User: The target is Fas associated via death domain S homeolog, from Pipidae.

Target sequence: MDLQVMLLQISNKLNDTEVGSLKFLCWKLGKRRLESVQSATDLFSLLQERREISEENVDSLMQLLGSIKRDDLVTEVAEYKTKYIGDSLAPGTQERDPLDDAFDVICDNVGKDWKMLVRRLGVTDVTIERIVGANPSNMREQLYQCLRSWKKDKGDKANMENLLQTLLGCKMKLVYEKVLQKLNSGNS

Starting minibinder: SLSKKEIKEIIKIFAKKYADDFVKFLPALNELWYMSEMEDEDFMELVLNNIPEEYKEKIEFFRKLFAQ

Predicted starting complex, target first:
């Protein structure tokens, strides 16, 4: 199931009063930004733009829904999480994939040549154009979603070794070194 | 428009009225927030200083969760 379909299903079960409650809990995002939010769908789009909700993490959504006593909706999101994200937060483990840390470094340091990188990883032009169209004027998110698409599509070949070799092949040595620095800090 | 003093008194009234109903407290605060001309951080500090501690902890959780 697609994340957007799940978010739409949740949004259809929230009333305007509940949306107001959620907007207030999200006050840190800014009154001006939240003023234009008229629906749960608008709010969820804003949360996605700020990466508070993603295909990898819906935990903040569950916290929000639980705080307004919609445990029925928390259960729906938790079922989505288990089925389509995997319960990577098993008790007693920290489950951040090192690739996600590398993706953050790449998104922060790869500029105009980002399409060359994702094409060399094997992301198709059809996928790139779909993601660009879905994320207008947001190059960081466009790059991030392409990297996520690569991780999903390549399975075992979407690993750190292939990512690092591709960075060097694109002559992005500074980005390669920053990824290694991030991984050594996290592993040390 | 509402003065800071008036906003503070309304927050206290809502805190008493909704003392055991956080879910109803939130939309009341949201409406007051959009009626306020206070800066976001000033409004929030006024709220946090005039509500029950358990409500403060819940709101501060999301303050930290969404901090950049």
């Amino acid at each position: 199931m697609d994340l957007q379909v799940m978010l739409l299903q949740i949004s259809n079960k929230l009333n305007d009063t509940e949306v107001g409650s959620l907007k207030f809990l999200c006050w840190k995002l800014g009154k001006r930004r939240l003023e234009s939010v008229q629906s749960a769908t608008d709010l969820f789009s804003l949360l996605q733009e700020r990466r508070e909700i993603s295909e990898e993490n819906v935990d903040s959504l569950m916290q929000l829904l639980g705080s307004i006593k919609r445990d029925d909706l928390v259960t729906e999101v938790a079922e989505y999480k288990t089925k389509y994200i995997g319960d990577s937060l098993a008790p007693g483990t920290q489950e951040r994939d090192p690739l996600d840390d590398a993706f953050d470094v790449i998104c922060d340091n790869v500029g105009k040549d980002w399409k060359m990188l994702v094409r060399r990883l094997g992301v198709t032009d059809v996928t790139i154009e779909r993601i660009v169209g879905a994320n207008p004027s947001n190059m960081r998110e466009q790059l991030y979603q392409c990297l996520r698409s690569w991780k999903k599509d390549k399975g075992d070949k979407a690993n750190m070794e292939n990512l690092l070799q591709t960075l060097l092949g694109c002559k992005m040595k500074l980005v390669y070194e920053k990824v290694l620095q991030k991984l050594n800090s996290g592993n040390s | 428009s509402l003065s800071k003093k008036e906003i503070k008194e309304i927050i206290k009234i809502f805190a008493k009225k909704y003392a055991d109903d956080f879910v109803k407290f939130l939309p009341a605060l949201n409406e007051l927030w959009y009626m306020s001309e206070m800066e976001d951080e000033d409004f929030m500090e006024l709220v946090l200083n005039n509500i029950p501690e358990e409500y403060k902890e819940k709101i501060e959780f999301f303050r930290k969760l969404f901090a950049q």

Advisor: The structures and binding effects that follow, however plausible, are computed rather than measured.

User: With L26F+Y34W+F43K, would the binder hold the target more firmly?

Advisor: No, far less firmly, by prediction. F26 keeps leucine's contacts with target S21, F24 and L25, while W34 loses target K23. In helix 3, F43K trades packing against target F24 for a positive charge near target K31. Repulsion may contribute, though no swap is tested alone.

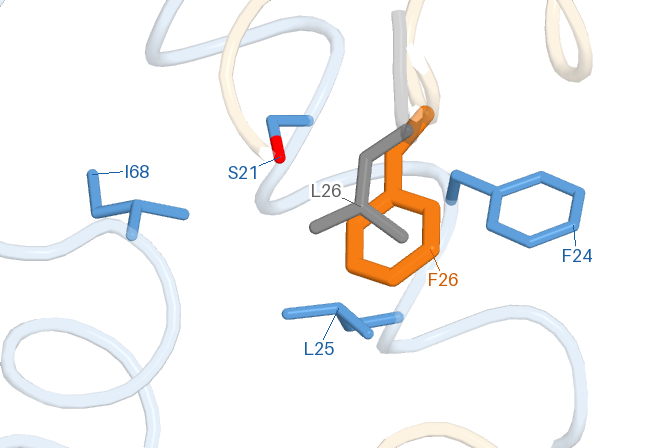
L26F beside target S21, F24, L25 and I68, with the old side chain gray, the new orange and target residues blue. Each close-up shows one of several predicted models, with close polar atoms joined by dashes; the description keeps to bonds found in a majority of the models.

User: Is binding lost with P27D+D40E+I59E+L65K?

Advisor: Yes, predicted binding declines sharply. Originally, binder P27, D40 and L65 touch target T17, K31 and S60 respectively, and I59 grazes target F24 and W27. The variant has no reliable placement, so its contacts cannot explain the decline.

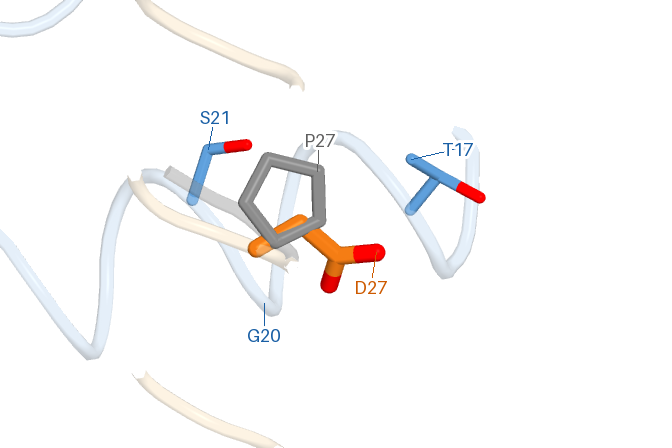
P27D, superimposed on the earlier pose, near target T17, G20 and S21.

User: Is N30Y+Y34F+F61P+R63E an upgrade over the incumbent?

Advisor: No, it's a predicted sideways move, so the starting design stays. Y30 keeps target F24 and exchanges G20 for K23, which binder F34 releases. P61 loses target Q63, while binder E63 still meets target W27. Those lost contacts seem dispensable or offset.

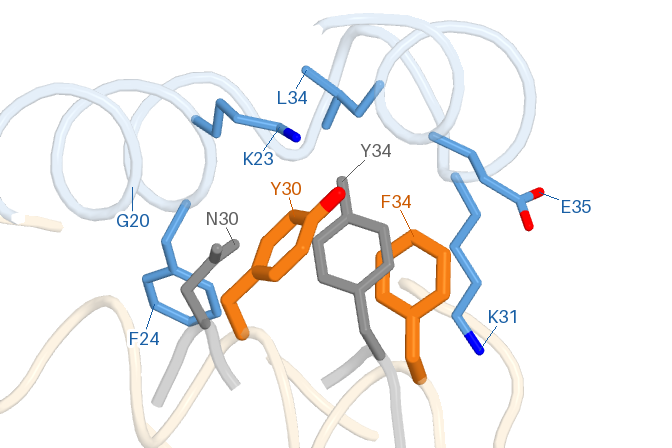
N30Y and Y34F with target G20, K23, F24, K31 and E35.

User: Does L26I+M44Y+R63W+F66I make a better or a worse binder?

Advisor: A much worse binder is predicted, with no trustworthy pose. The incumbent's F66 nestles among target C26, K28, L29, L47, E52 and L64. Isoleucine may fill that pocket poorly, and larger rings at binder positions 44 and 63 could crowd target W27.

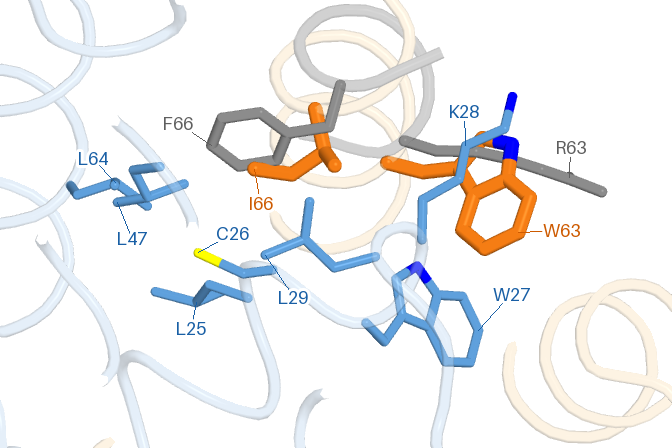
F66I and R63W with target C26, W27, K28, L29, L47 and L64.

User: In the model, does L29Q+N30E+Y34M+D40L tighten or loosen the complex?

Advisor: It loosens the modelled complex greatly, leaving the new contacts uncertain. Binder L29 and N30 originally lie against target F24, and Y34 and D40 against target K31. More polarity beside the ring, or losing an acid beside the lysine, could hurt.

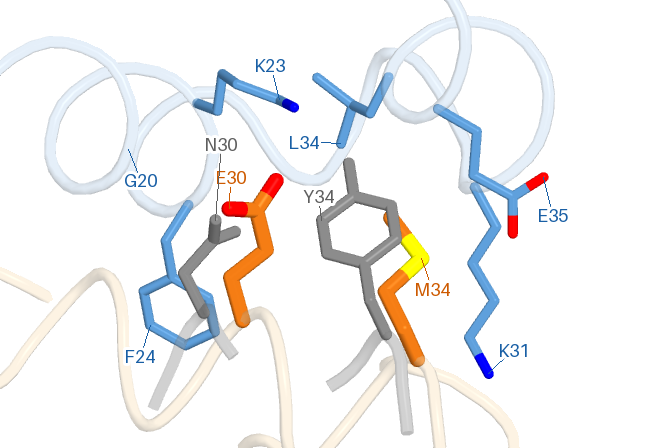
Y34M and N30E with target G20, K23, F24, K31 and E35.

User: With V23T+Y34F+L65K, is binding tightened or loosened?

Advisor: Tightened, by the look of the prediction, and this becomes the incumbent. F34, lacking tyrosine's hydroxyl, adds target L34 to its contacts with K23, K31 and E35. Binder K65 gains hydrogen bonds to target S60 and Q63, while T23 keeps target K69 but leaves I68. Either the nonpolar packing or the new bonds might help.

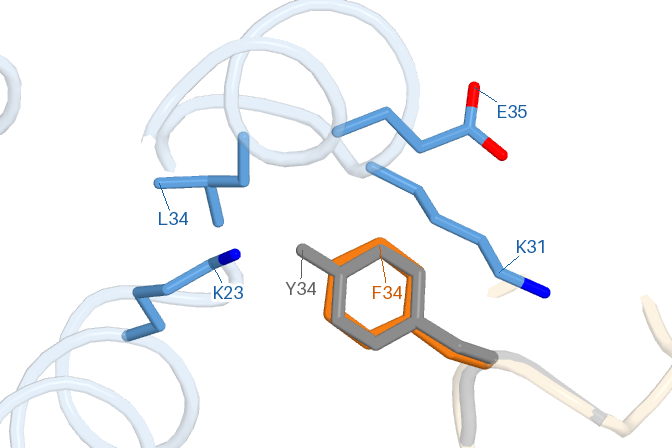
Y34F among target K23, K31, L34 and E35.

User: Would adding P27K+W33Y+K64E give a firmer hold?

Advisor: Yes, a firmer one is predicted, and all three carry forward. K27 touches target T17 and G20 instead of T17 and S21. The smaller Y33 retains target F24, W27 and K31 but gives up L34, and binder position 64 still makes no lasting contact. The gain may be indirect, since binder T23 now hydrogen-bonds with target S21 and the I68 backbone.

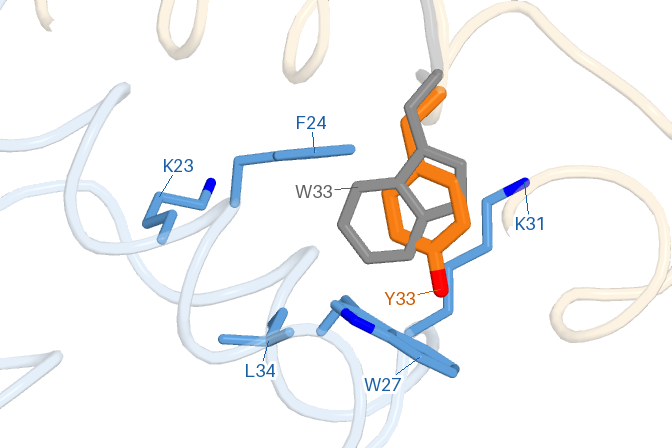
W33Y with target F24, W27, K31 and L34.

User: Does S36Q+F62H+F66M cost any binding?

Advisor: Yes, computed binding falls steeply. Q36 preserves the loop's backbone bond to target K31, and H62 keeps its neighbors while adding a hydrogen bond to target S67. However, M66 loses target L47 and E52, and binder K65 loses target S60. The new bond apparently cannot repay an emptier pocket and a polar ring beside target L25 and L64.

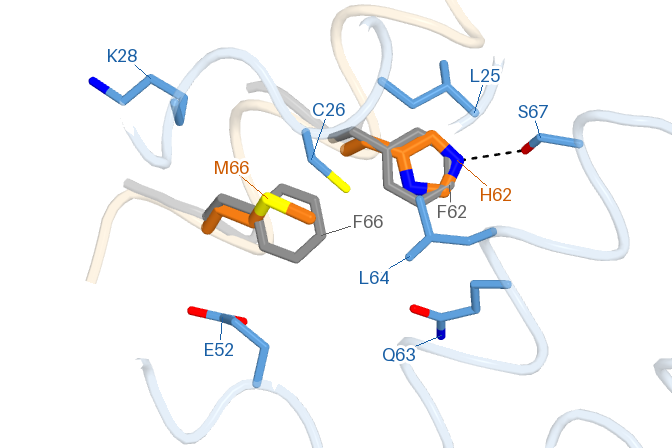
F66M and F62H with target L25, C26, E52, L64 and S67.

User: Is T23S+L26N+F62M an upgrade?

Advisor: No, it's a large predicted downgrade, without a dependable pose. The incumbent's L26 and F62 both cover target L25, and T23 rests on target I68. Each swap plausibly weakens this nonpolar packing.

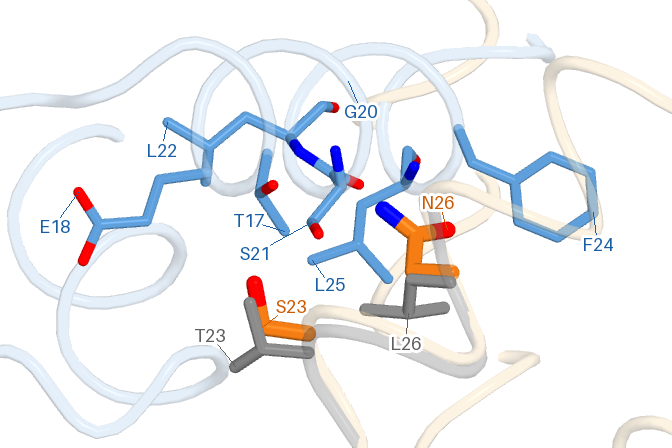
T23S and L26N, overlaid on the earlier pose, near target E18, S21, F24 and L25.

User: Is the binder better or worse with T23P+Y33R+F62L?

Advisor: Far worse, by prediction, and its placement is unresolved. Proline removes the hydroxyl of binder T23, arginine replaces a ring lying against target F24 and W27, and leucine offers less surface to target L25 and L64. Any of these could matter.

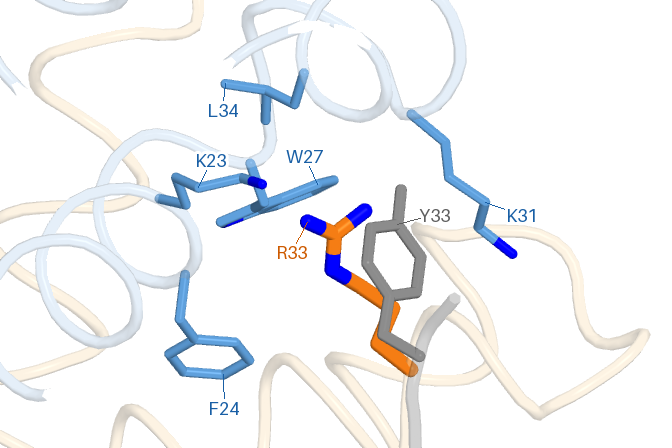
Y33R with target F24, W27, K31 and L34.

User: Does L26N+F62I+F66R tighten or loosen the complex?

Advisor: It loosens the modelled complex severely, and no convincing arrangement emerges. All three original residues contact target leucines. Burying arginine's charge near target L47 and L64 would probably be costly.

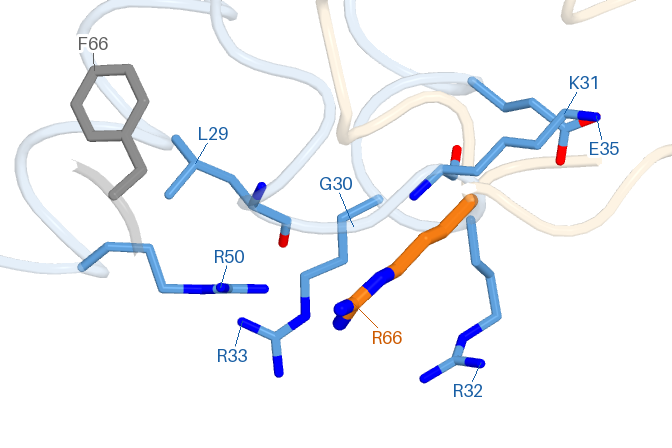
F66R, placed on the earlier pose, near target L29, K31, R32 and R50.

User: And with F61I+F62L+F66L, tightened or loosened?

Advisor: Greatly loosened, going by the prediction. Helix 4 gives up three rings that lie around target Q63 and L64. The new contacts are uncertain, but every replacement is nonpolar, suggesting that size and shape matter beyond hydrophobicity.

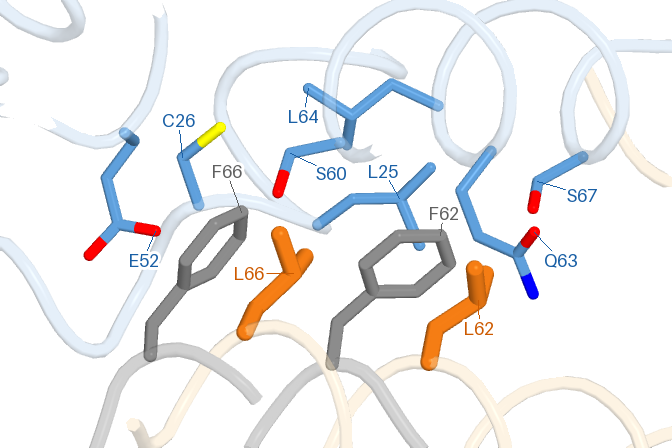
F66L and F62L with target L25, C26, Q63, L64 and S67.

User: Would the binder grip more firmly with T23P+Y33R+M38E+K65A?

Advisor: No, its predicted grip is far weaker, and the pose shifts. P23 loses the hydrogen bond to target I68, R33 leaves target F24, and A65 loses target S60 and Q63. Loop residue E38 gains a backbone bond to target K31, seemingly too little to compensate.

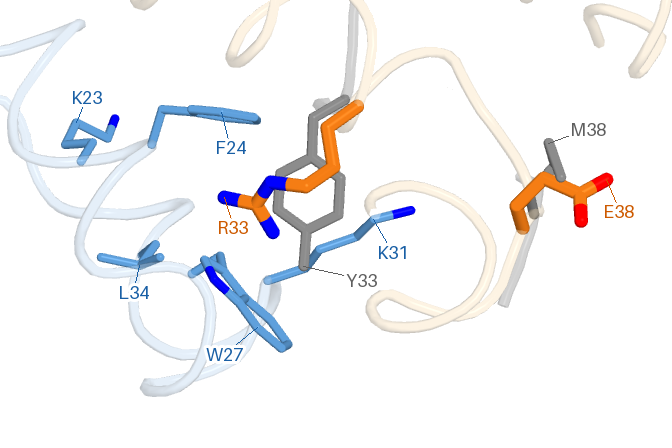
Y33R and M38E with target F24, W27 and K31.

User: Is binding lost with L26A+E39K+P52S+K65L?

Advisor: No, predicted binding improves, making this the incumbent. A26 keeps target S21 but releases F24 and L25, which binder I59 and F22 respectively now touch. L65 rests on target S60 without lysine's hydrogen bonds, and neither loop swap makes a stable contact. A smaller residue 26 may let others settle closer, though the contacts don't clearly explain the gain.

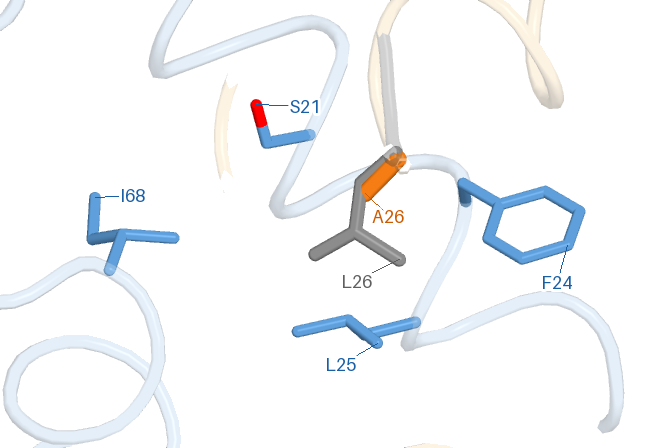
L26A beside target S21, F24, L25 and I68.

User: Is F34A+M44Y+F61N+L65H an upgrade over the incumbent?

Advisor: No, it's a steep predicted downgrade, with no credible pose. Alanine removes the ring spanning target K23, K31, L34 and E35, while tyrosine may fit against target F24 and W27 less well than flexible methionine. The other swaps, beside target Q63 and S60, could also contribute.

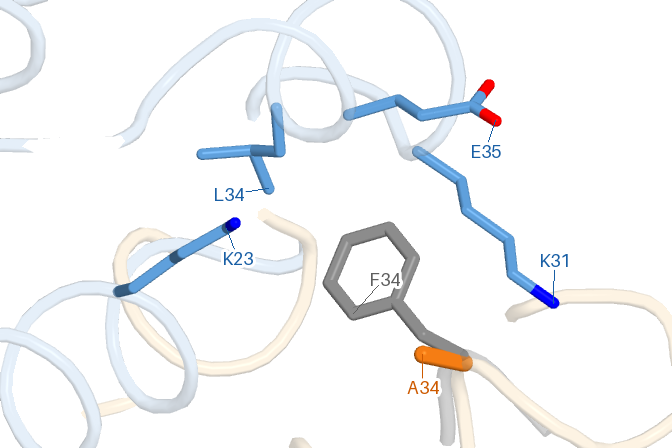
F34A, mapped onto the earlier pose, among target K23, K31, L34 and E35.

User: Which design comes out best overall?

Advisor: The one carrying V23T+L26A+P27K+W33Y+Y34F+E39K+P52S+K64E, with position 65 back to leucine. It is predicted to bind far better than the start, with a confidently modelled interface.

Final sequence: SLSKKEIKEIIKIFAKKYADDFTKFAKALNELYFMSEMKDEDFMELVLNNISEEYKEKIEFFRELFAQ

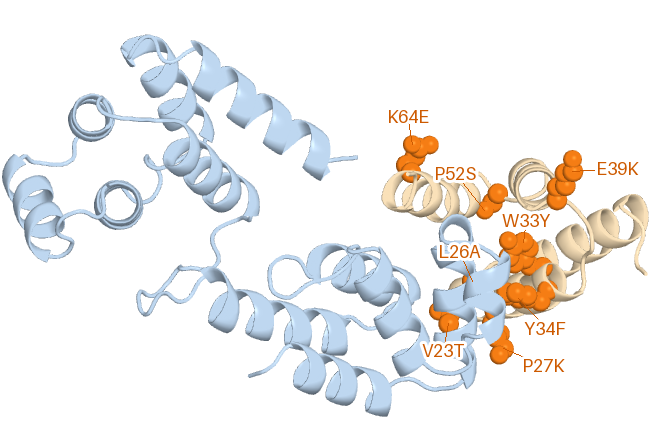
The final complex, target pale blue and binder pale orange, with side chains that differ from the start as orange spheres.

User: What does this target want from a binder?

Advisor: The predictions favor phenylalanines at binder positions 62 and 66, against the target's L25, L47 and L64, and aromatic Y33 and F34 around target K31. Binder L29, N30, M44 and I59 cover target F24, while acidic E41 pairs with target K28. Hydrogen-bonding threonine seems to suit binder position 23, position 26 can be small and nonpolar, and 65 accepts leucine or lysine.

Because the swaps come in groups, individual preferences remain inferences. Still, the predictions disfavor designs that replace binder F62 or F66, remove the rings at 33 or 34, or introduce proline at 23, asparagine at 26, lysine at 43 or tyrosine at 44.